A phenylalanine on the face of a helix marks this site on the target, a death-on-curing family toxin from a type II toxin-antitoxin system of a Chloroflexota bacterium. Charged residues flank it, and the target's N-terminal segment runs along one side. All structures and binding effects here are computed predictions and may be mistaken.

Target sequence: MAIYLTALDVEALHVFVMERTGNAPASLRDRALLESAVMRPQMAVHYANADLLAQCALLAVGISQAQAFVDGNKRTAFIAADVFLRANGCLFTEDPLEMARRLEAVASRGGSEEETTAGFAQCLRANVILSQFG

Starting design, a 74-residue minibinder: MLREFRPKPGVELPDDADRYVFLPLKNDDPDEPLPVVVPFASDDDGDGPNPADHVVDVIKAESEAEVRADFEEV

Here is the predicted structure of the unmutated complex.
């Protein structure tokens, strides 16, 4: 059973991200969009038997492409994905900067949200391992 | 609501984290959150005008009281 971030958790991460850049927290454009995005992982388990990495991809793409915040959506999505993976016993095999570049490259290809999510999941499968300290 | 913590004096952590964020994550029991502390490190080697932060760890606890054994809220 997976451990999930709530909309409030993601909002807290967004506040943190914006403060580190010296900016005021961006307004939450639409709370329903954020709530929908954070529910996608567990809904995909129920309806599609999604594994952990597919769930992580849905979370990240949901946060970044729903644009629930006025600013900082991509950075928030990446950090939320990292927290999700670590909470569930997984780690990136590459440093954070390189992982962010790989995920941004997938997002920049264009295509549907489904295609981006599949590309994200594929990137994660190549670059995530189980934590040996869990 | 951003909730920030810091390690109490004398508590040693093995990473270079400079800020710690508390999150009450959700497990399969919606009445029993899984509290975590997320240490962040600043990526000073990034050389940009906005240094990237990155997650260093996720420290799980059974309760907020357990977190407060080693951490205090900022």
């Amino acid at each position: 059973m997976a451990i999930y971030l709530t909309a409030l958790d993601v909002e807290a991460l967004h506040v943190f991200v914006m403060e580190r850049t010296g900016n005021a927290p961006a307004s939450l454009r639409d709370r329903a969009l954020l709530e929908s995005a954070v529910m996608r992982p567990q809904m995909a388990v129920h309806y599609a038997n999604a594994d952990l990495l597919a769930q992580c991809a849905l979370l990240a793409v949901g946060i970044s492409q729903a644009q629930a915040f006025v600013d900082g959506n991509k950075r928030t999505a990446f950090i939320a994905a990292d927290v999700f993976l670590r909470a569930n016993g997984c780690l990136f095999t590459e440093d954070p900067l390189e992982m962010a570049r790989r995920l941004e490259a997938v997002a920049s290809r264009g295509g549907s949200e489904e295609e981006t999510t599949a590309g994200f999941a594929q990137c994660l499968r190549a670059n995530v391992i189980l934590s040996q300290f869990g | 609501m951003l909730r920030e913590f810091r390690p109490k004096p004398g508590v040693e952590l093995p990473d270079d984290a400079d800020r710690y964020v508390f999150l009450p994550l959700k497990n399969d029991d919606p009445d029993e959150p899984l509290p975590v502390v997320v240490p962040f490190a600043s990526d000073d080697d990034g050389d940009g005008p906005n240094p990237a932060d990155h997650v260093v760890d996720v420290i799980k606890a059974e309760s907020e009281a357990e977190v407060r054994a080693d951490f205090e809220e900022v």

The binder lays its strands across the site. Its Val21 and Phe40 meet that phenylalanine, the target's Phe16, while its Leu25 and Leu34 rest on the target's Ile3. The starting design is the first lead, and all substitutions are in the binder.

## Variant 1

It seems from the modelling that the K26R, N27L, D28K, D53S variant binds more strongly than the starting design. Asn27 only grazed the target, whereas Leu27 lies against its Met1 and Ile3. Lys28 trades a contact with the target's Met1 for a backbone hydrogen bond to its Ala2 and packing on its Tyr4. Arg26 retains the backbone bond to that tyrosine, and Ser53 replaces a salt bridge to the target's Arg20 with a hydrogen bond. Longer strand pairing with nonpolar cover plausibly explains the gain. All four substitutions pass into the current lead.

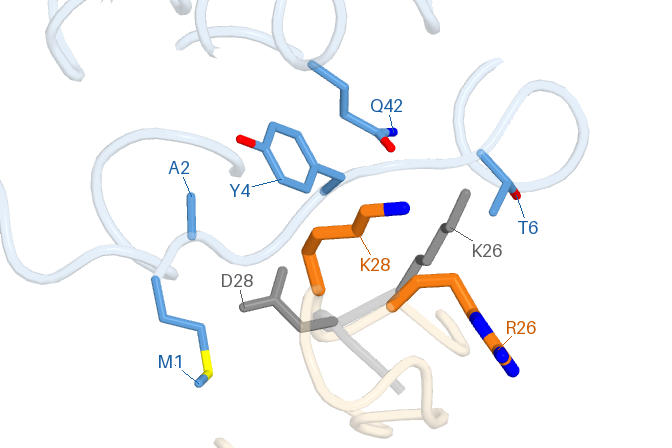
K26R and D28K near the target's Met1, Ala2 and Tyr4, with old side chains gray, new ones orange and target residues blue. The close-ups each come from a single predicted structure, whose polar contacts are dashed; the text goes by what most predictions agree on, which may be fewer bonds.

## Variant 2

The predicted affinity conferred by E4R, D18S, L25K and S42N falls far below that of the current lead, and no reliable pose emerges. Lys25 puts a charge where leucine touched the target's Ile3, Leu5 and Asp9, while Ser18 cannot keep the salt bridge to the target's Arg20. Either might outweigh removing Glu4 from beside the target's like-charged Glu19.

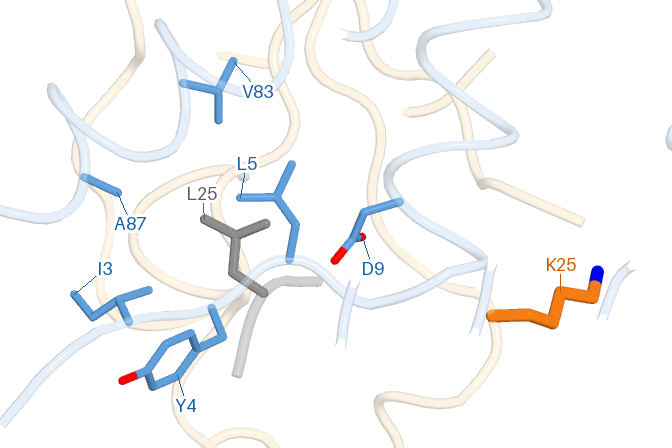
L25K, laid onto the earlier pose, near the target's Ile3, Leu5 and Asp9.

## Variant 3

With V21A, K28M, F40I and S42F, the prediction is worse binding than the current lead's. Met28 reaches the target's Tyr4 and Gln42 but loses the backbone bond to its Ala2. Ala21 and Ile40 still meet the target's Phe16, though Ile40 no longer reaches its Ile79, and Phe42 packs against its Arg20 where serine hydrogen-bonded. Shorter pairing and thinner packing may outweigh the contacts gained elsewhere.

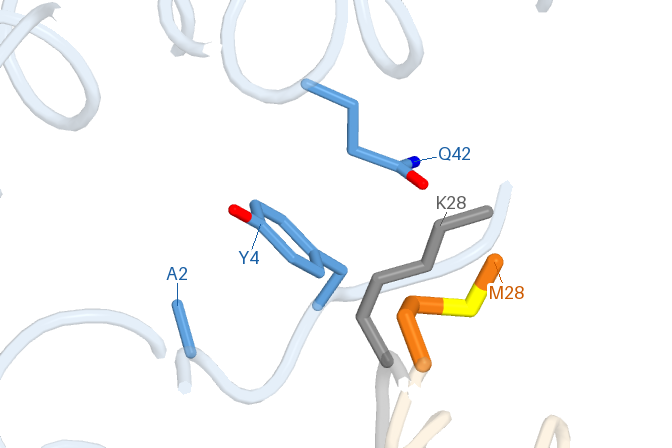
K28M beside the target's Ala2, Tyr4 and Gln42.

## Variant 4

Computed for D18W, R26Q, L27N and V38I: weaker binding than the current lead. Asn27 gives up the target's Met1 and Ile3, and the binder's unchanged Lys28 loses its backbone bond and packing, which suggests that the strand end loosens. Trp18 exchanges the salt bridge to the target's Arg20 for packing. Gln26 and Ile38 keep their hold on the target's Tyr4 and Val83, respectively.

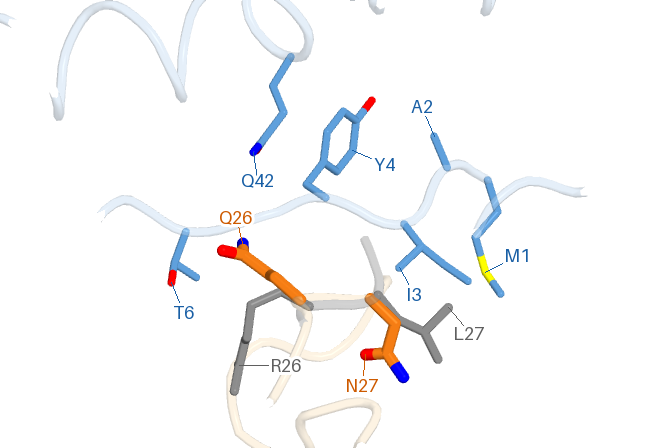
R26Q and L27N along the target's Met1, Ile3, Tyr4 and Thr6.

## Variant 5

The D18W, R26N, L34E, D57T variant appears, in the prediction, to bind far less strongly than the current lead, and it cannot be placed with confidence. Trp18 was compatible with a pose in variant 4, so suspicion falls more on Glu34, a carboxylate where leucine covered the target's Ile3. Asn26 could also disturb the strand pairing, whereas Asp57 had little contact to lose.

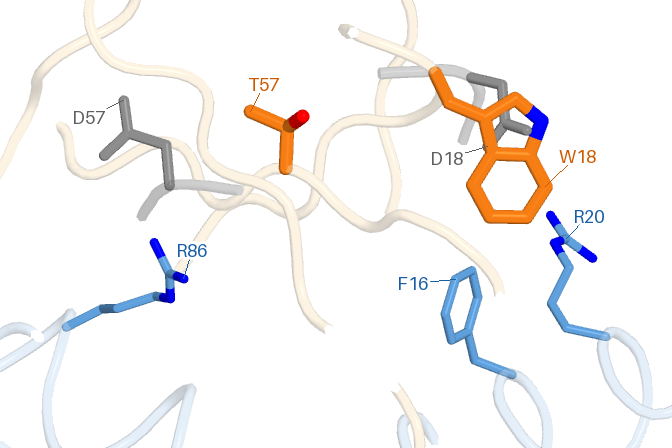
D18W and D57T with the target's Phe16, Arg20 and Arg86.

## Variant 6

The modelled affinity from L25Y, K28I, F40L and V58N trails the current lead's by a wide margin, with no dependable pose. Tyrosine may crowd the space that Leu25 fills by the target's Ile3 and Leu5, and Asn58 brings a polar amide to where valine met the target's Val83 and Ala87. Both ends of the interface change, so the cause is unresolved.

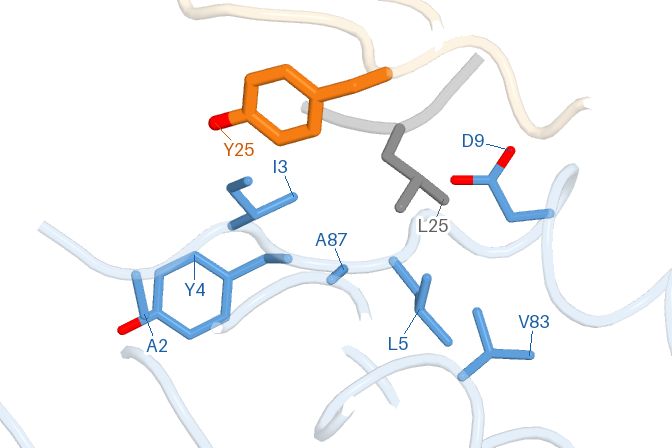
L25Y among the target's Ile3, Leu5 and Asp9.

## Variant 7

For L2Q, L25I, H54Y and D57P, predicted binding is much worse than the current lead's, and the placement is uncertain. Gln2 makes polar a side chain that lay on the target's Ala12, Val15 and Phe16. Ile25 stays nonpolar but branches nearer the backbone, so shape may matter there. Pro57 could also constrain the loop beside the target's Arg86.

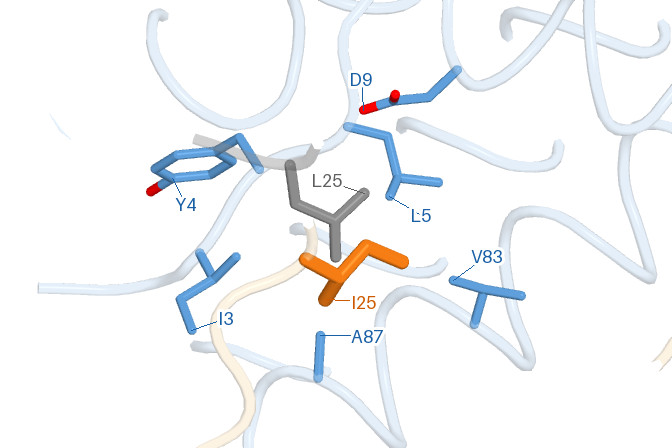
L25I near the target's Ile3, Leu5 and Asp9.

## Variant 8

Computed for L2N, R19Q, L34S and H54Q: far weaker binding than the current lead, without a trustworthy pose. Asn2 and Ser34 replace leucines that covered the target's Phe16 and Ile3, respectively, and Gln19 cannot form arginine's salt bridge to the target's Glu19. Losing nonpolar cover in separate places is a plausible cause.

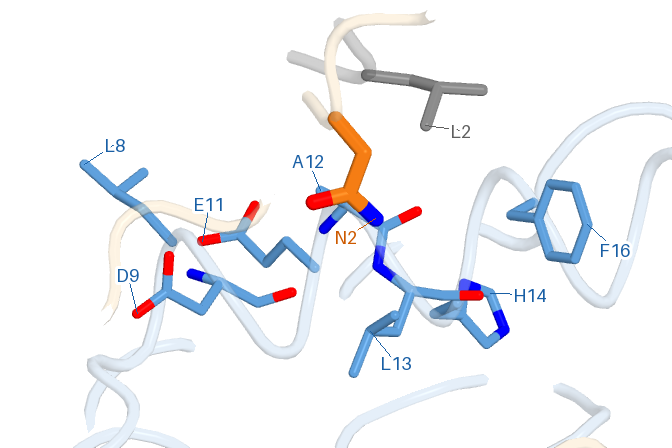
L2N, laid onto the earlier pose, near the target's Ala12, Leu13 and Phe16.

## Variant 9

It seems that the L2I, D43V, N50L, P51Q variant binds much less strongly in the model than the current lead. Ile2 keeps the target's Val15 and Phe16 but loses its Ala12, and Val43 drops aspartate's contact with its Leu97. Leu50 and Gln51 add little. The binder's Lys28 also loses its backbone bond and packing, yet these changes hardly explain so large a fall.

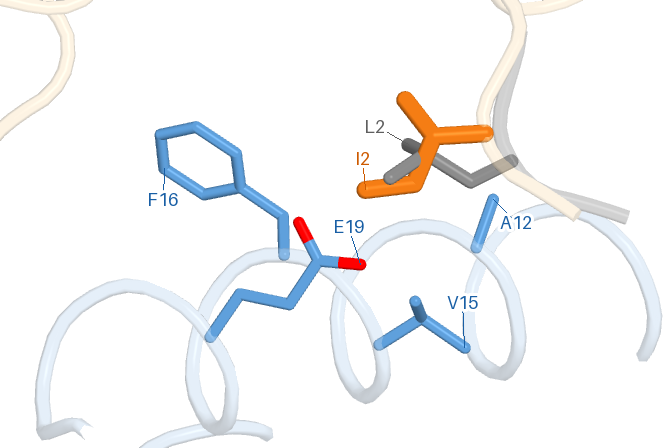
L2I beside the target's Ala12, Val15, Phe16 and Glu19.

## Variant 10

The predicted affinity conferred by E4Y, D29G, S42V and S63D exceeds that of the current lead. Glu4 sat near the target's like-charged Glu19, whereas Tyr4 is neutral and hydrogen-bonds to its Arg20. Val42 packs against that arginine in place of serine's hydrogen bond. Gly29 and Asp63 make no lasting contact.

The pose shifts as well. The binder's Leu2 moves onto the target's Glu19 and Arg20, its Asp18 loses the salt bridge, and its Arg26 forms a backbone hydrogen bond to the target's Asp9. The backbone bond to the target's Tyr4 now comes from the binder's Lys28. Relieved repulsion and a better fit around the arginine may both help, though neither is isolated. All four substitutions join the current lead.

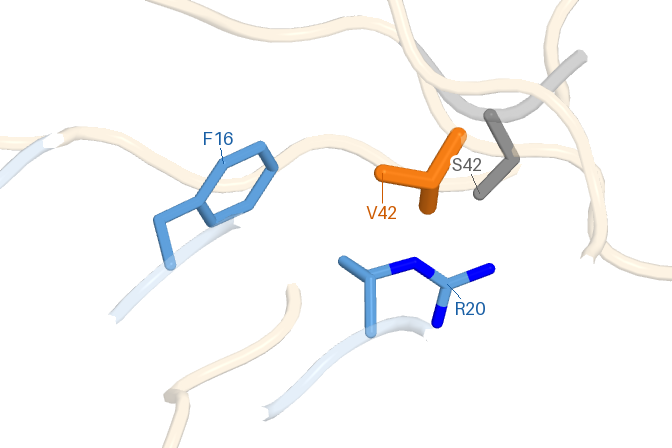
S42V beside the target's Phe16 and Arg20.

## Variant 11

With P51Y, H54V, V56Q and V58I, binding is predicted to be worse than the current lead's. Val54 leaves the target's Pro96 and makes backbone hydrogen bonds to its Asp82 and Arg86, but the binder's Val55 stops packing on those residues, and Gln56 loses valine's backbone bond to the arginine. Ile58 trades the target's Val83 for its Ala87, and Tyr51 finds no partner. The strand seems to settle into a poorer arrangement.

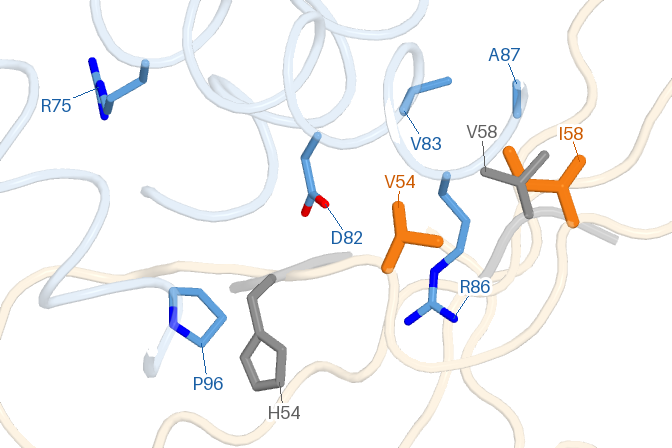
V58I and H54V near the target's Asp82, Val83, Arg86 and Pro96.

## Variant 12

Computed for L25A, L27N, K28D and S53D: much weaker binding than the current lead, with no credible pose. Ala25 shortens the side chain lying on the target's Asp9, and Asn27 replaces the leucine on its Ile3 and Leu5. Asp28 reverses the charge of a lysine that met the target's Tyr4 and Gln42. Together these probably undermine the strand pairing.

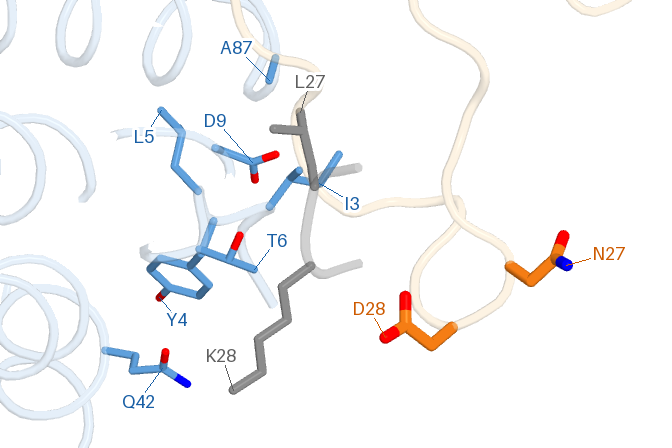
K28D and L27N, laid onto the earlier pose, near the target's Ile3, Tyr4, Leu5 and Gln42.

## Variant 13

The P14D, F40L, S53D, H54Y variant appears, as modelled, to bind about as strongly as the current lead, which stays in place. Asp53 gains a salt bridge to the target's Arg20 and a backbone bond to its Arg75, while the binder's Tyr4 loses its bond to the former. Leu40 keeps the target's Phe16 but not its Ile79, Tyr54 still meets its Pro96, and Asp14 stays clear. Gains and losses may cancel, and Leu40, Asp53 and Tyr54 alone seem unlikely to explain the earlier large drops.

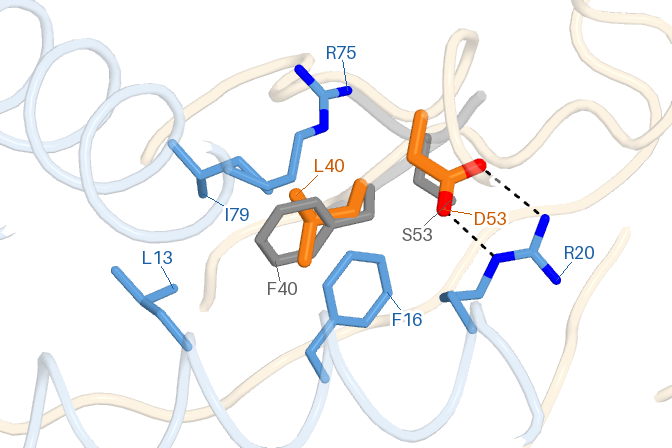
S53D and F40L with the target's Phe16, Arg20, Arg75 and Ile79.

## Variant 14

The expected affinity from R26E, L34Y, F40H and V56Y lies far below the current lead's, and the pose is unresolved. Glu26 would bring negative charge near the target's Asp9, and His40 is more polar than the ring that covered its Phe16 and Ile79. The bulkier tyrosines may fit poorly by the target's Ile3 and Arg86.

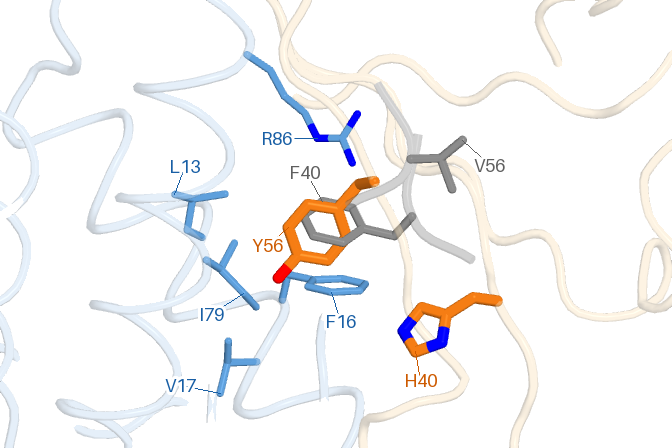
F40H and V56Y, laid onto the earlier pose, near the target's Phe16, Ile79 and Arg86.

## Variant 15

For L25F, L27N, K28D and V42S, the prediction is much worse binding than the current lead's, with no settled placement. Asn27 and Asp28 recur from variant 12 with the same result, which points toward that pair, although the binder's Leu25 changes both times too. Ser42 also removes the valine that lay on the target's Arg20.

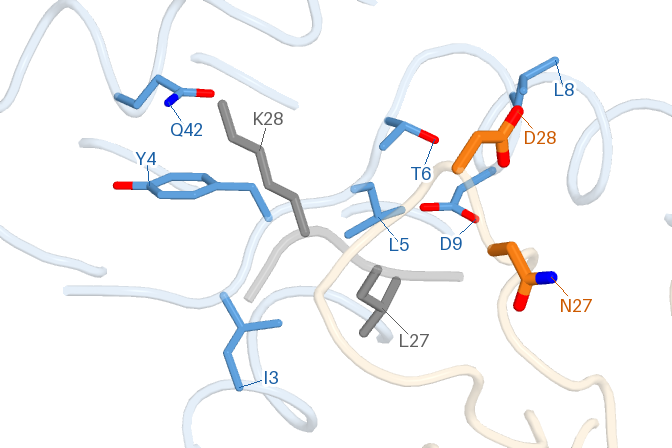
K28D and L27N, laid onto the earlier pose, beside the target's Ile3, Tyr4, Leu5 and Gln42.

## Variant 16

Computed for L23I, L25M, F40L and V55P: far weaker binding than the current lead, and no reliable pose. Proline lacks a backbone NH and may distort the strand where Val55 packed on the target's Asp82 and Arg86 and hydrogen-bonded to the latter. Ile23 and Met25 reshape the contacts with the target's Leu13 and Asp9.

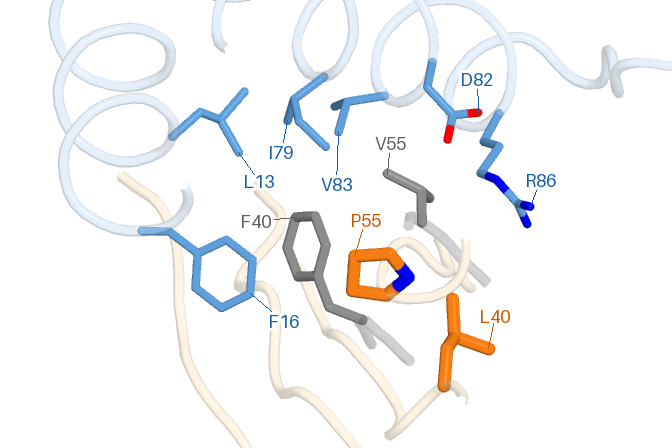
V55P and F40L near the target's Phe16, Ile79, Asp82 and Arg86.

## What the target asks of a binder

The best design overall is variant 10, which adds E4Y, D29G, S42V and S63D to K26R, N27L, D28K and D53S. It has a confidently modelled interface and is predicted to bind more strongly than the starting design.

Final sequence: MLRYFRPKPGVELPDDADRYVFLPLRLKGPDEPLPVVVPFAVDDDGDGPNPASHVVDVIKAEDEAEVRADFEEV

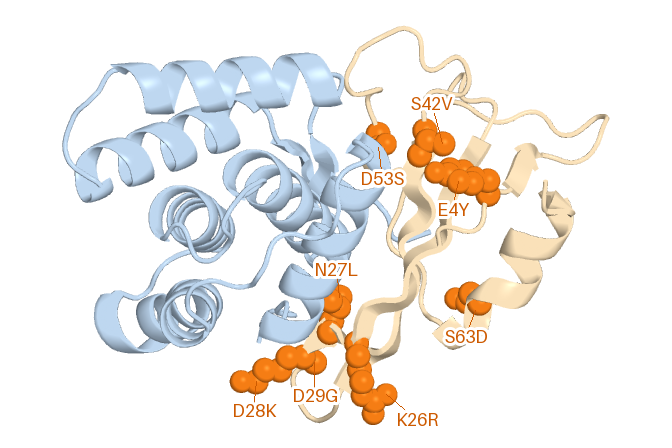
The final complex, with the target pale blue, the binder pale orange and side chains that differ from the start as orange spheres.

The predictions favor a strand paired with the target's N-terminal segment, with binder Lys28 bonding to its Tyr4 and binder Leu27 and Leu34 covering its Ile3. They also favor leucine at binder position 25, where every replacement, even a nonpolar one, accompanies the loss of a reliable pose.

The target's Phe16 suits nonpolar partners, here Leu2, Val21 and Phe40, with leucine apparently tolerable at position 40. Its Arg20 is served by the binder's neutral Tyr4, Val42 and Ser53, and a salt bridge from position 53 brings no evident net gain. At its Asp82, Val83 and Arg86, the predictions favor the binder's compact valines at 38, 55, 56 and 58, with the backbone bonds of 55 and 56 intact.

Because substitutions always come in groups, each preference is an inference. The predictions argue against polar residues at binder positions 2, 27 and 34, acids at 26 and 28, and proline at 55.